A site built largely from exposed hydrophobic side chains, glycines and backbone poses a problem of fit: a binder must displace water from the nonpolar surface while accommodating the polar and charged groups around it. Here the site spanned strands and loops of a Flavobacteriales protein containing a chagasin domain (proteinase inhibitor family I42), and the partner was a 68-residue minibinder. Every structure and effect described was computed, and none was confirmed by experiment.

Target sequence: MPREDLLEVEVVDPIIESKSEIKPILHEEKQTVVHCSMPCQIGMGARIWKSTYLITDGGTKIPLLFWDGISQAPYWTIIEHNGFFKFTLFFGGLPNDCKTFTLKEEIPEPGGFEVKGIRRNKSDVYRVTVI

Starting binder: EEYLVHYVKSLEELKEVARRLPEKFKEKPIGFVPYEENGEIKFKIEIPKEYYSEEELRELREFFERLR

Here is the predicted structure of the unmutated complex.
Amino acid sequence: MPREDLLEVEVVDPIIESKSEIKPILHEEKQTVVHCSMPCQIGMGARIWKSTYLITDGGTKIPLLFWDGISQAPYWTIIEHNGFFKFTLFFGGLPNDCKTFTLKEEIPEPGGFEVKGIRRNKSDVYRVTVI
Amino acid sequence: EEYLVHYVKSLEELKEVARRLPEKFKEKPIGFVPYEENGEIKFKIEIPKEYYSEEELRELREFFERLR
Repeated sequence: MPREDLLEVEVVDPIIESKSEIKPILHEEKQTVVHCSMPCQIGMGARIWKSTYLITDGGTKIPLLFWDGISQAPYWTIIEHNGFFKFTLFFGGLPNDCKTFTLKEEIPEPGGFEVKGIRRNKSDVYRVTVI
Repeated sequence: EEYLVHYVKSLEELKEVARRLPEKFKEKPIGFVPYEENGEIKFKIEIPKEYYSEEELRELREFFERLR
């Protein structure tokens, strides 16, 4: 059987510094990366819930796979500065026909961030402000 | 909207509370709320009582007392 992941670094848009990623297995699956910036004050707590999704324009929920720079619930990252708190979320791939999507954190309490109407780009690497 | 409120004197203490909070309470709603008073940033923890039993609230009060 041919091993596609060994011979190719395909789906790389010429997106600057986002850094191409070599996906194991079957390079047909492309991760979606969202770099988040959240306005913050020193002393706020931040955490990410596994019930965070990209919701496609077709209504499909794309799961969160990895996170960086932020604690996963139930643990907190206590923010130690004013300004912007930055973290990165890694999701499963968006369907080929998806043109827009929403980043939504569904939590069991009031709150949770939501960024609607994100337009599909070529790299599936995004930078959003969440509040 | 009734809260059990605990004030802390420093960011270091706030981080310690977040770390030492009993595991069973870490999954419940808890607010870490900075506020300004007299030009200084201060910190409080807000426990929304409706998500906790009276026994759990008593336990939390004891926990906060031990940190003081």

## Design 1: L11M, L14E, K26H

Predicted affinity following L11M, L14E and K26H fell sharply relative to the starting binder, the first running best. In the binder's first helix, Leu11 had touched target Ile42 and Glu80, and Leu14 target Gly43; in its second, Lys26 had met target Pro74 and Tyr75. No reliable complex emerged. Burying a carboxylate at position 14 was one plausible cost.

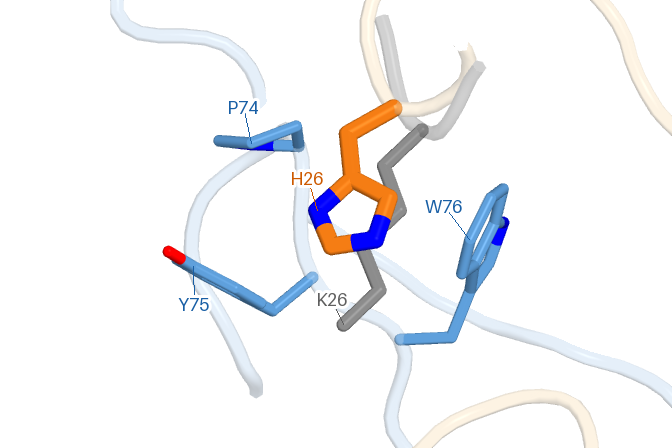
K26H overlaid on the earlier pose near target Pro74, Tyr75 and Trp76, with the old side chain gray, the new orange and target residues blue. Only one of the repeated predictions is pictured each time, with dashes for its possible hydrogen bonds; the description keeps to bonds found in a majority of the models.

## Design 2: K15P, F43E

The binder bearing K15P and F43E was predicted to underperform the running best by far. Its binding mode was unresolved. Binder Lys15 had formed a salt bridge with target Glu80, and Phe43, on the third strand, had covered target Ile42 and Gly43. Proline could have disrupted the helix, while glutamate put charge against a nonpolar patch.

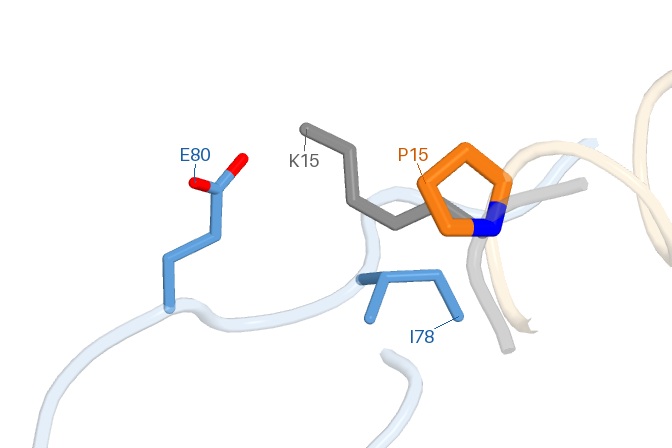
K15P overlaid on the earlier pose beside target Ile78 and Glu80.

## Design 3: A18G, E23S

I'd call A18G with E23S a heavy loser for predicted binding. Binder Ala18 had rested on target Ile78, and Glu23 had hydrogen-bonded to target Tyr75. The model found no convincing placement, perhaps because both swaps shortened contacting side chains and weakened their helices.

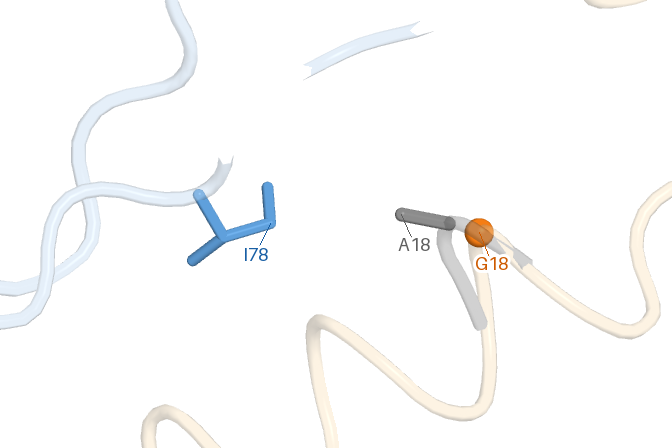
A18G overlaid on the earlier pose beside target Ile78.

## Design 4: K26M, P29A

Computed affinity rose following K26M and P29A, and both were carried forward. Binder Met26 kept lysine's backbone hydrogen bond to target Arg47 and its packing against Pro74 and Tyr75. Loop residue Ala29, like the proline, touched target Glu109. Unchanged partners left the gain unexplained, though an uncharged chain may have suited those rings better.

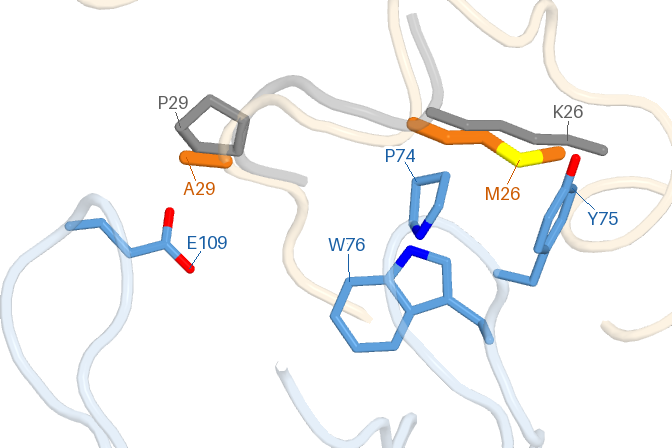
K26M and P29A with target Pro74, Tyr75, Trp76 and Glu109.

## Design 5: E27M, I41L

With E27M and I41L, the binder outperformed the running best in the prediction and replaced it. Glu27, in the second helix, had touched only target Pro74; methionine also reached Trp49, plausibly burying more nonpolar surface. Binder position 41 grazed target Ile42 before and after. Neither swap was tested alone.

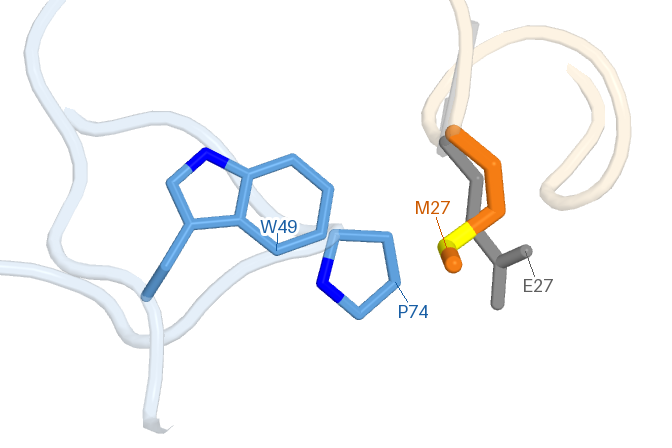
E27M with target Trp49 and Pro74.

## Design 6: A18I, G31P, F32M

I'd count A18I, G31P and F32M together as a loser for modelled binding. Binder Ile18 added target Trp76 to its Ile78 contact, while loop position 31 remained out of steady contact. Binder Phe32 had spanned target Met44, Gly45, Trp76 and Ile78, but methionine kept only the last two. Binder Leu14 also lost its contact with target Ile78, suggesting shifted packing.

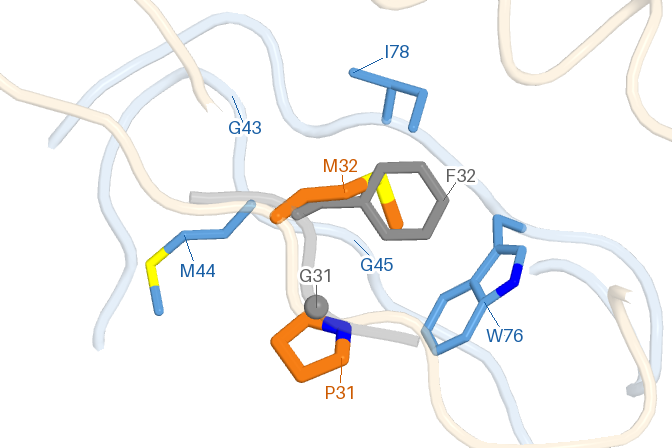
F32M and G31P with target Met44, Gly45, Trp76 and Ile78.

## Design 7: M26Q, P34S

Expected affinity declined following M26Q and P34S. Binder Gln26 retained the backbone bond to target Arg47 but lost Tyr75. In the loop, Pro34 had lain against target Gln41, Ile42 and Met44; serine instead hydrogen-bonded to the Ile42 backbone. One new polar bond apparently could not repay the lost packing.

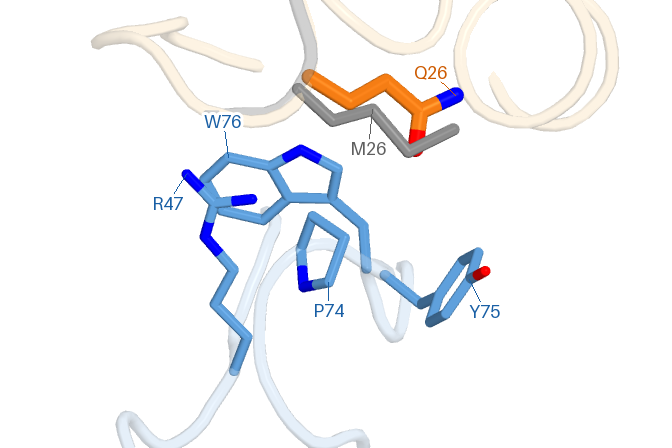
M26Q with target Arg47, Pro74, Tyr75 and Trp76.

## Design 8: M26Q, M27E, F32M

The binder carrying M26Q, M27E and F32M was predicted to fall far short of the running best. It had no dependable pose. Making both methionines polar probably weakened packing around target Trp49, Pro74 and Tyr75 just as the loop gave up its aromatic ring.

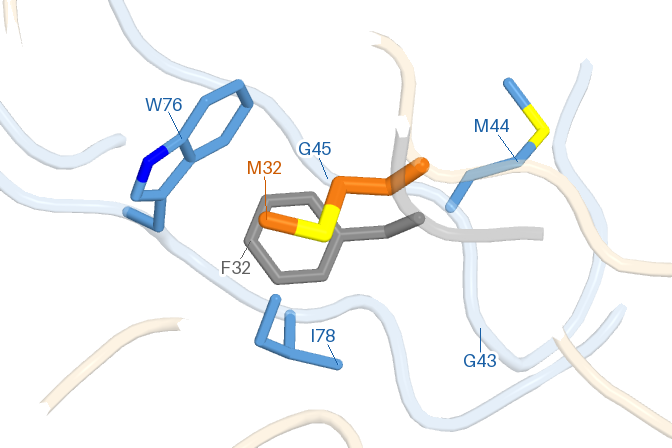
F32M with target Met44, Gly45, Trp76 and Ile78.

## Design 9: G31P, F32M

I'd call G31P with F32M neutral for predicted binding, and the running best stood. Binder Pro31 made no lasting contact, and Met32 only brushed target Gly43 and Ile78. The contacts did not explain why losing phenylalanine's packing cost so little. Design 6 differed only by A18I, implicating that bulky, branched residue in its decline.

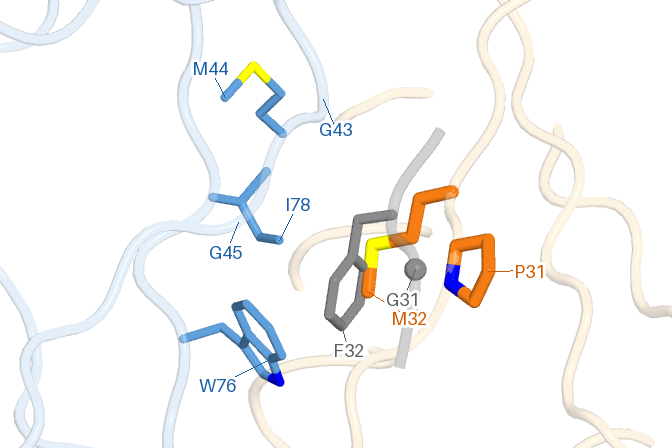
F32M and G31P with target Gly43, Met44, Trp76 and Ile78.

## Design 10: L14D, F32E

Modelled affinity dropped steeply following L14D and F32E. Binder Leu14 had covered target Gly43 and Ile78, next to the patch beneath Phe32. No credible complex formed, consistent with the cost of stripping water from two carboxylates without offering them positive partners.

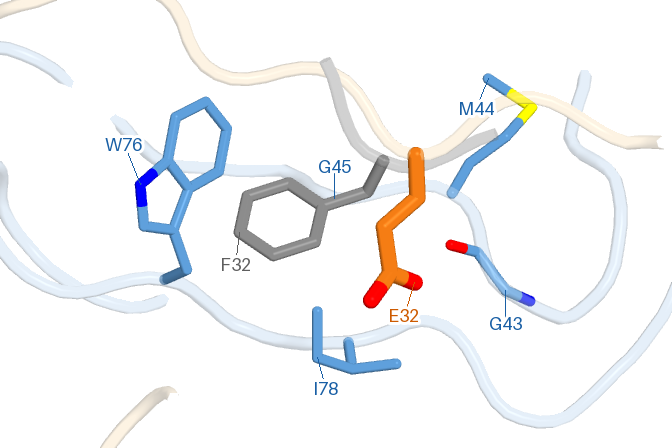
F32E overlaid on the earlier pose near target Met44, Gly45, Trp76 and Ile78.

## Design 11: L11F, A29Y

The binder bearing L11F and A29Y fared far worse than the running best in the calculation. Binder Leu11 had fitted against target Ile42 and Glu80, and the Ala29 backbone had hydrogen-bonded to target Glu109. Either new ring may have been too large, but the uncertain pose could not show which.

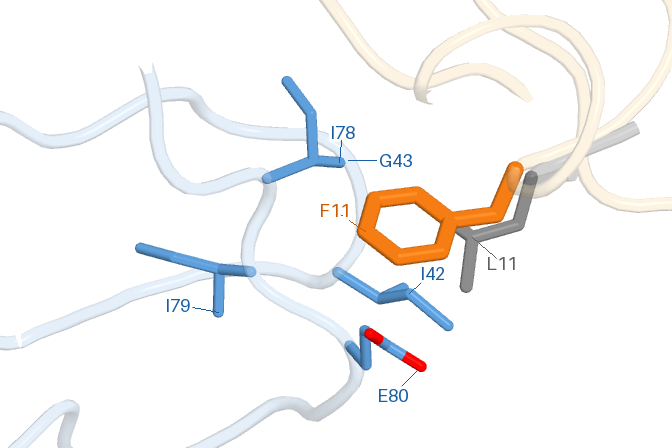
L11F overlaid on the earlier pose near target Ile42, Ile78 and Glu80.

## Design 12: F32M, P34S

I'd rate F32M with P34S a loser for computed binding. Binder Met32 held target Trp76 and Ile78 but not Met44 or Gly45. Ser34 touched target Ile42 and bonded to its backbone, leaving Gln41 and Met44. Both serine-bearing designs had thus declined, suggesting that proline's ring suited this position better.

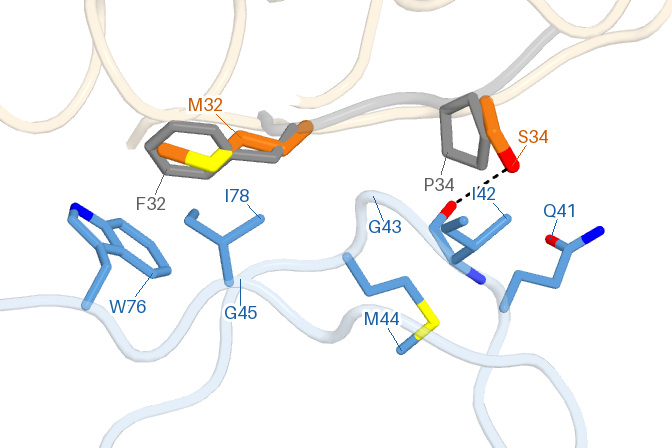
F32M and P34S with target Gln41, Ile42, Met44, Trp76 and Ile78.

## Design 13: L14Y, A29E

Predicted affinity decreased following L14Y and A29E. Binder Tyr14 kept leucine's partners and added a hydrogen bond to the target Gly43 backbone, but Phe32 lost target Met44 and Gly45. Binder Glu29 exchanged a backbone bond with target Glu109 for a close approach of like charges. Crowding or repulsion could have been responsible.

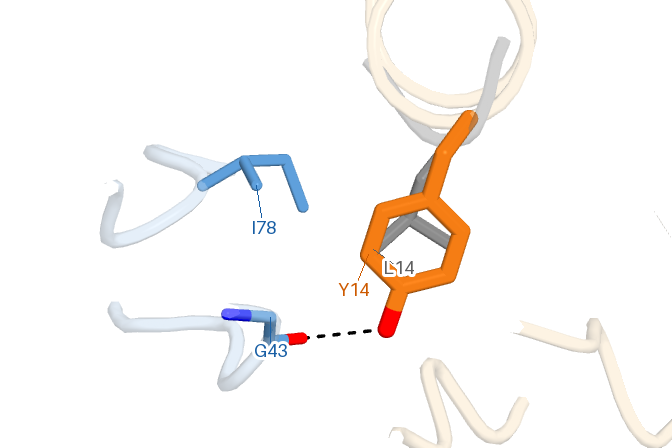
L14Y with target Gly43 and Ile78.

## Design 14: P34A, F43I

With P34A and F43I, the binder was expected to trail the running best badly. Binder Pro34 and Phe43 had together covered the target from Gln41 to Met44. The model could not place the variant with confidence; the smaller side chains possibly left that stretch exposed.

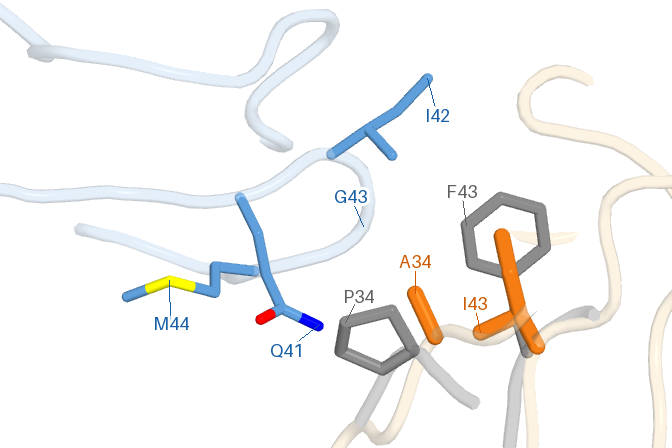
P34A and F43I with target Gln41, Ile42, Gly43 and Met44.

## Design 15: G31P, F32M, V33P

I'd call G31P, F32M and V33P a winner for predicted binding, and all three were kept. Binder Pro31 now took over phenylalanine's patch on target Met44, Gly45, Trp76 and Ile78, while Met32 only skimmed Gly43 and Met44. Where binder Val33 had grazed target Gly43, proline packed against Met44. New backbone hydrogen bonds joined binder Met27 to target Arg47 and binder Ala29 to target Trp76.

Only V33P separated this design from Design 9, so it made the difference in that background, probably by restraining the loop in a shape that presented Pro31 to the target.

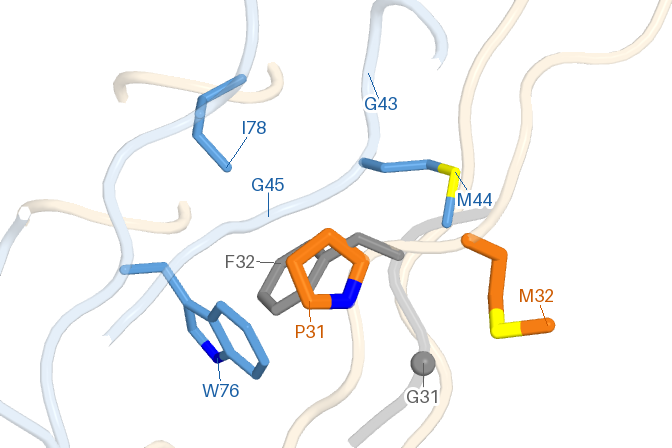
F32M and G31P with target Gly43, Met44, Gly45, Trp76 and Ile78.

## Design 16: A18G, E23F

Computed affinity fell greatly following A18G and E23F. Binder Gly18 lost target Ile78 and scarcely reached Tyr75 and Trp76. Phe23 still touched target Pro74 but lacked glutamate's hydrogen bond to Tyr75. As in Design 3, the two positions changed together, so their costs could not be separated.

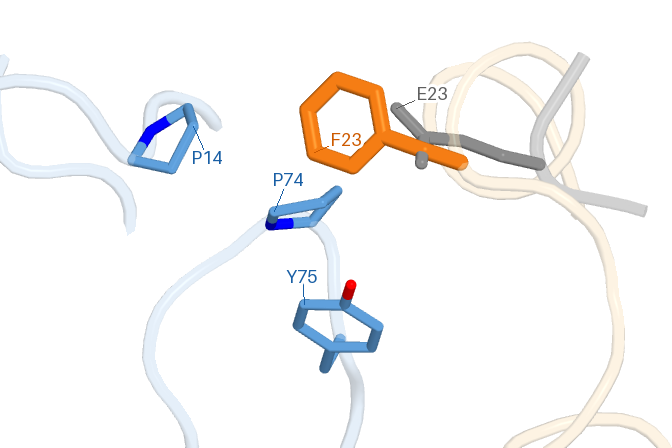
E23F with target Pro14, Pro74 and Tyr75.

## Design 17: M27Y, K28E, P33K

The binder bearing M27Y, K28E and P33K was predicted to underperform the running best by a wide margin. Binder Tyr27 lost target Trp49, and Glu28 turned a salt bridge with target Glu109 into a like-charge encounter. Lys33 made no steady contact, and binder Pro31 slipped off target Met44 and Gly45, as might be expected if the loop had relaxed.

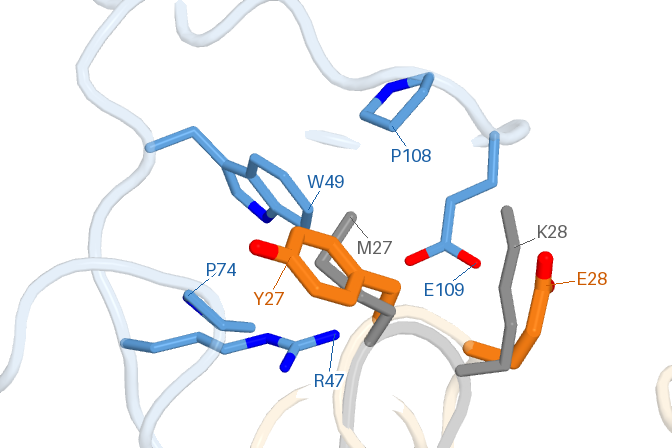
M27Y and K28E with target Arg47, Trp49, Pro74 and Glu109.

## What the target wanted

Design 15 was the best overall, combining K26M, E27M, P29A, G31P, F32M, V33P and I41L. Its predicted binding was far better than the start's, with a confidently modelled interface.

Final binder: EEYLVHYVKSLEELKEVARRLPEKFMMKAIPMPPYEENGELKFKIEIPKEYYSEEELRELREFFERLR

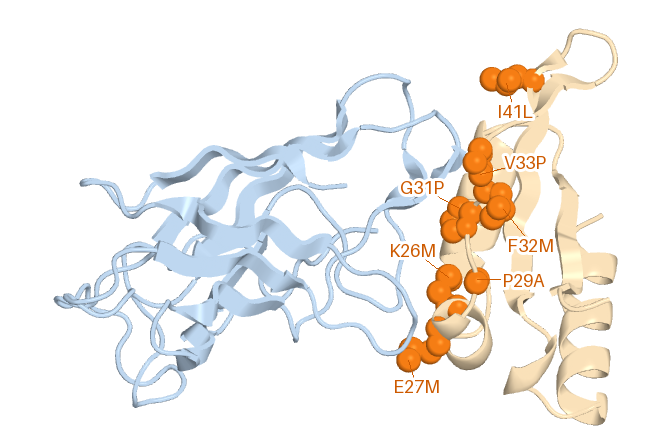
The final complex, with the target pale blue, the binder pale orange and side chains changed from the start as orange spheres.

The predictions favored close nonpolar coverage of target Met44, Gly45, Trp76 and Ile78, supplied by binder Pro31 with Pro33 alongside. Binder Leu11, Leu14, Pro34 and Phe43 extended that cover over target Ile42 and Gly43, with small Ala18 against Ile78. Flexible, uncharged methionines at binder positions 26 and 27 suited the rings of target Trp49, Pro74 and Tyr75.

At the margins, the favored design paired binder Lys15 with target Glu80, Lys28 with target Glu109 and Glu23 with target Tyr75, and kept backbone hydrogen bonds to target Arg47 and Trp76. Although the swaps came in groups, the predictions argued against acids over the nonpolar patch or near target Glu109, proline or glycine within the first helix, extra bulk at binder positions 11, 18 and 29, and trading broad packing for a single hydrogen bond.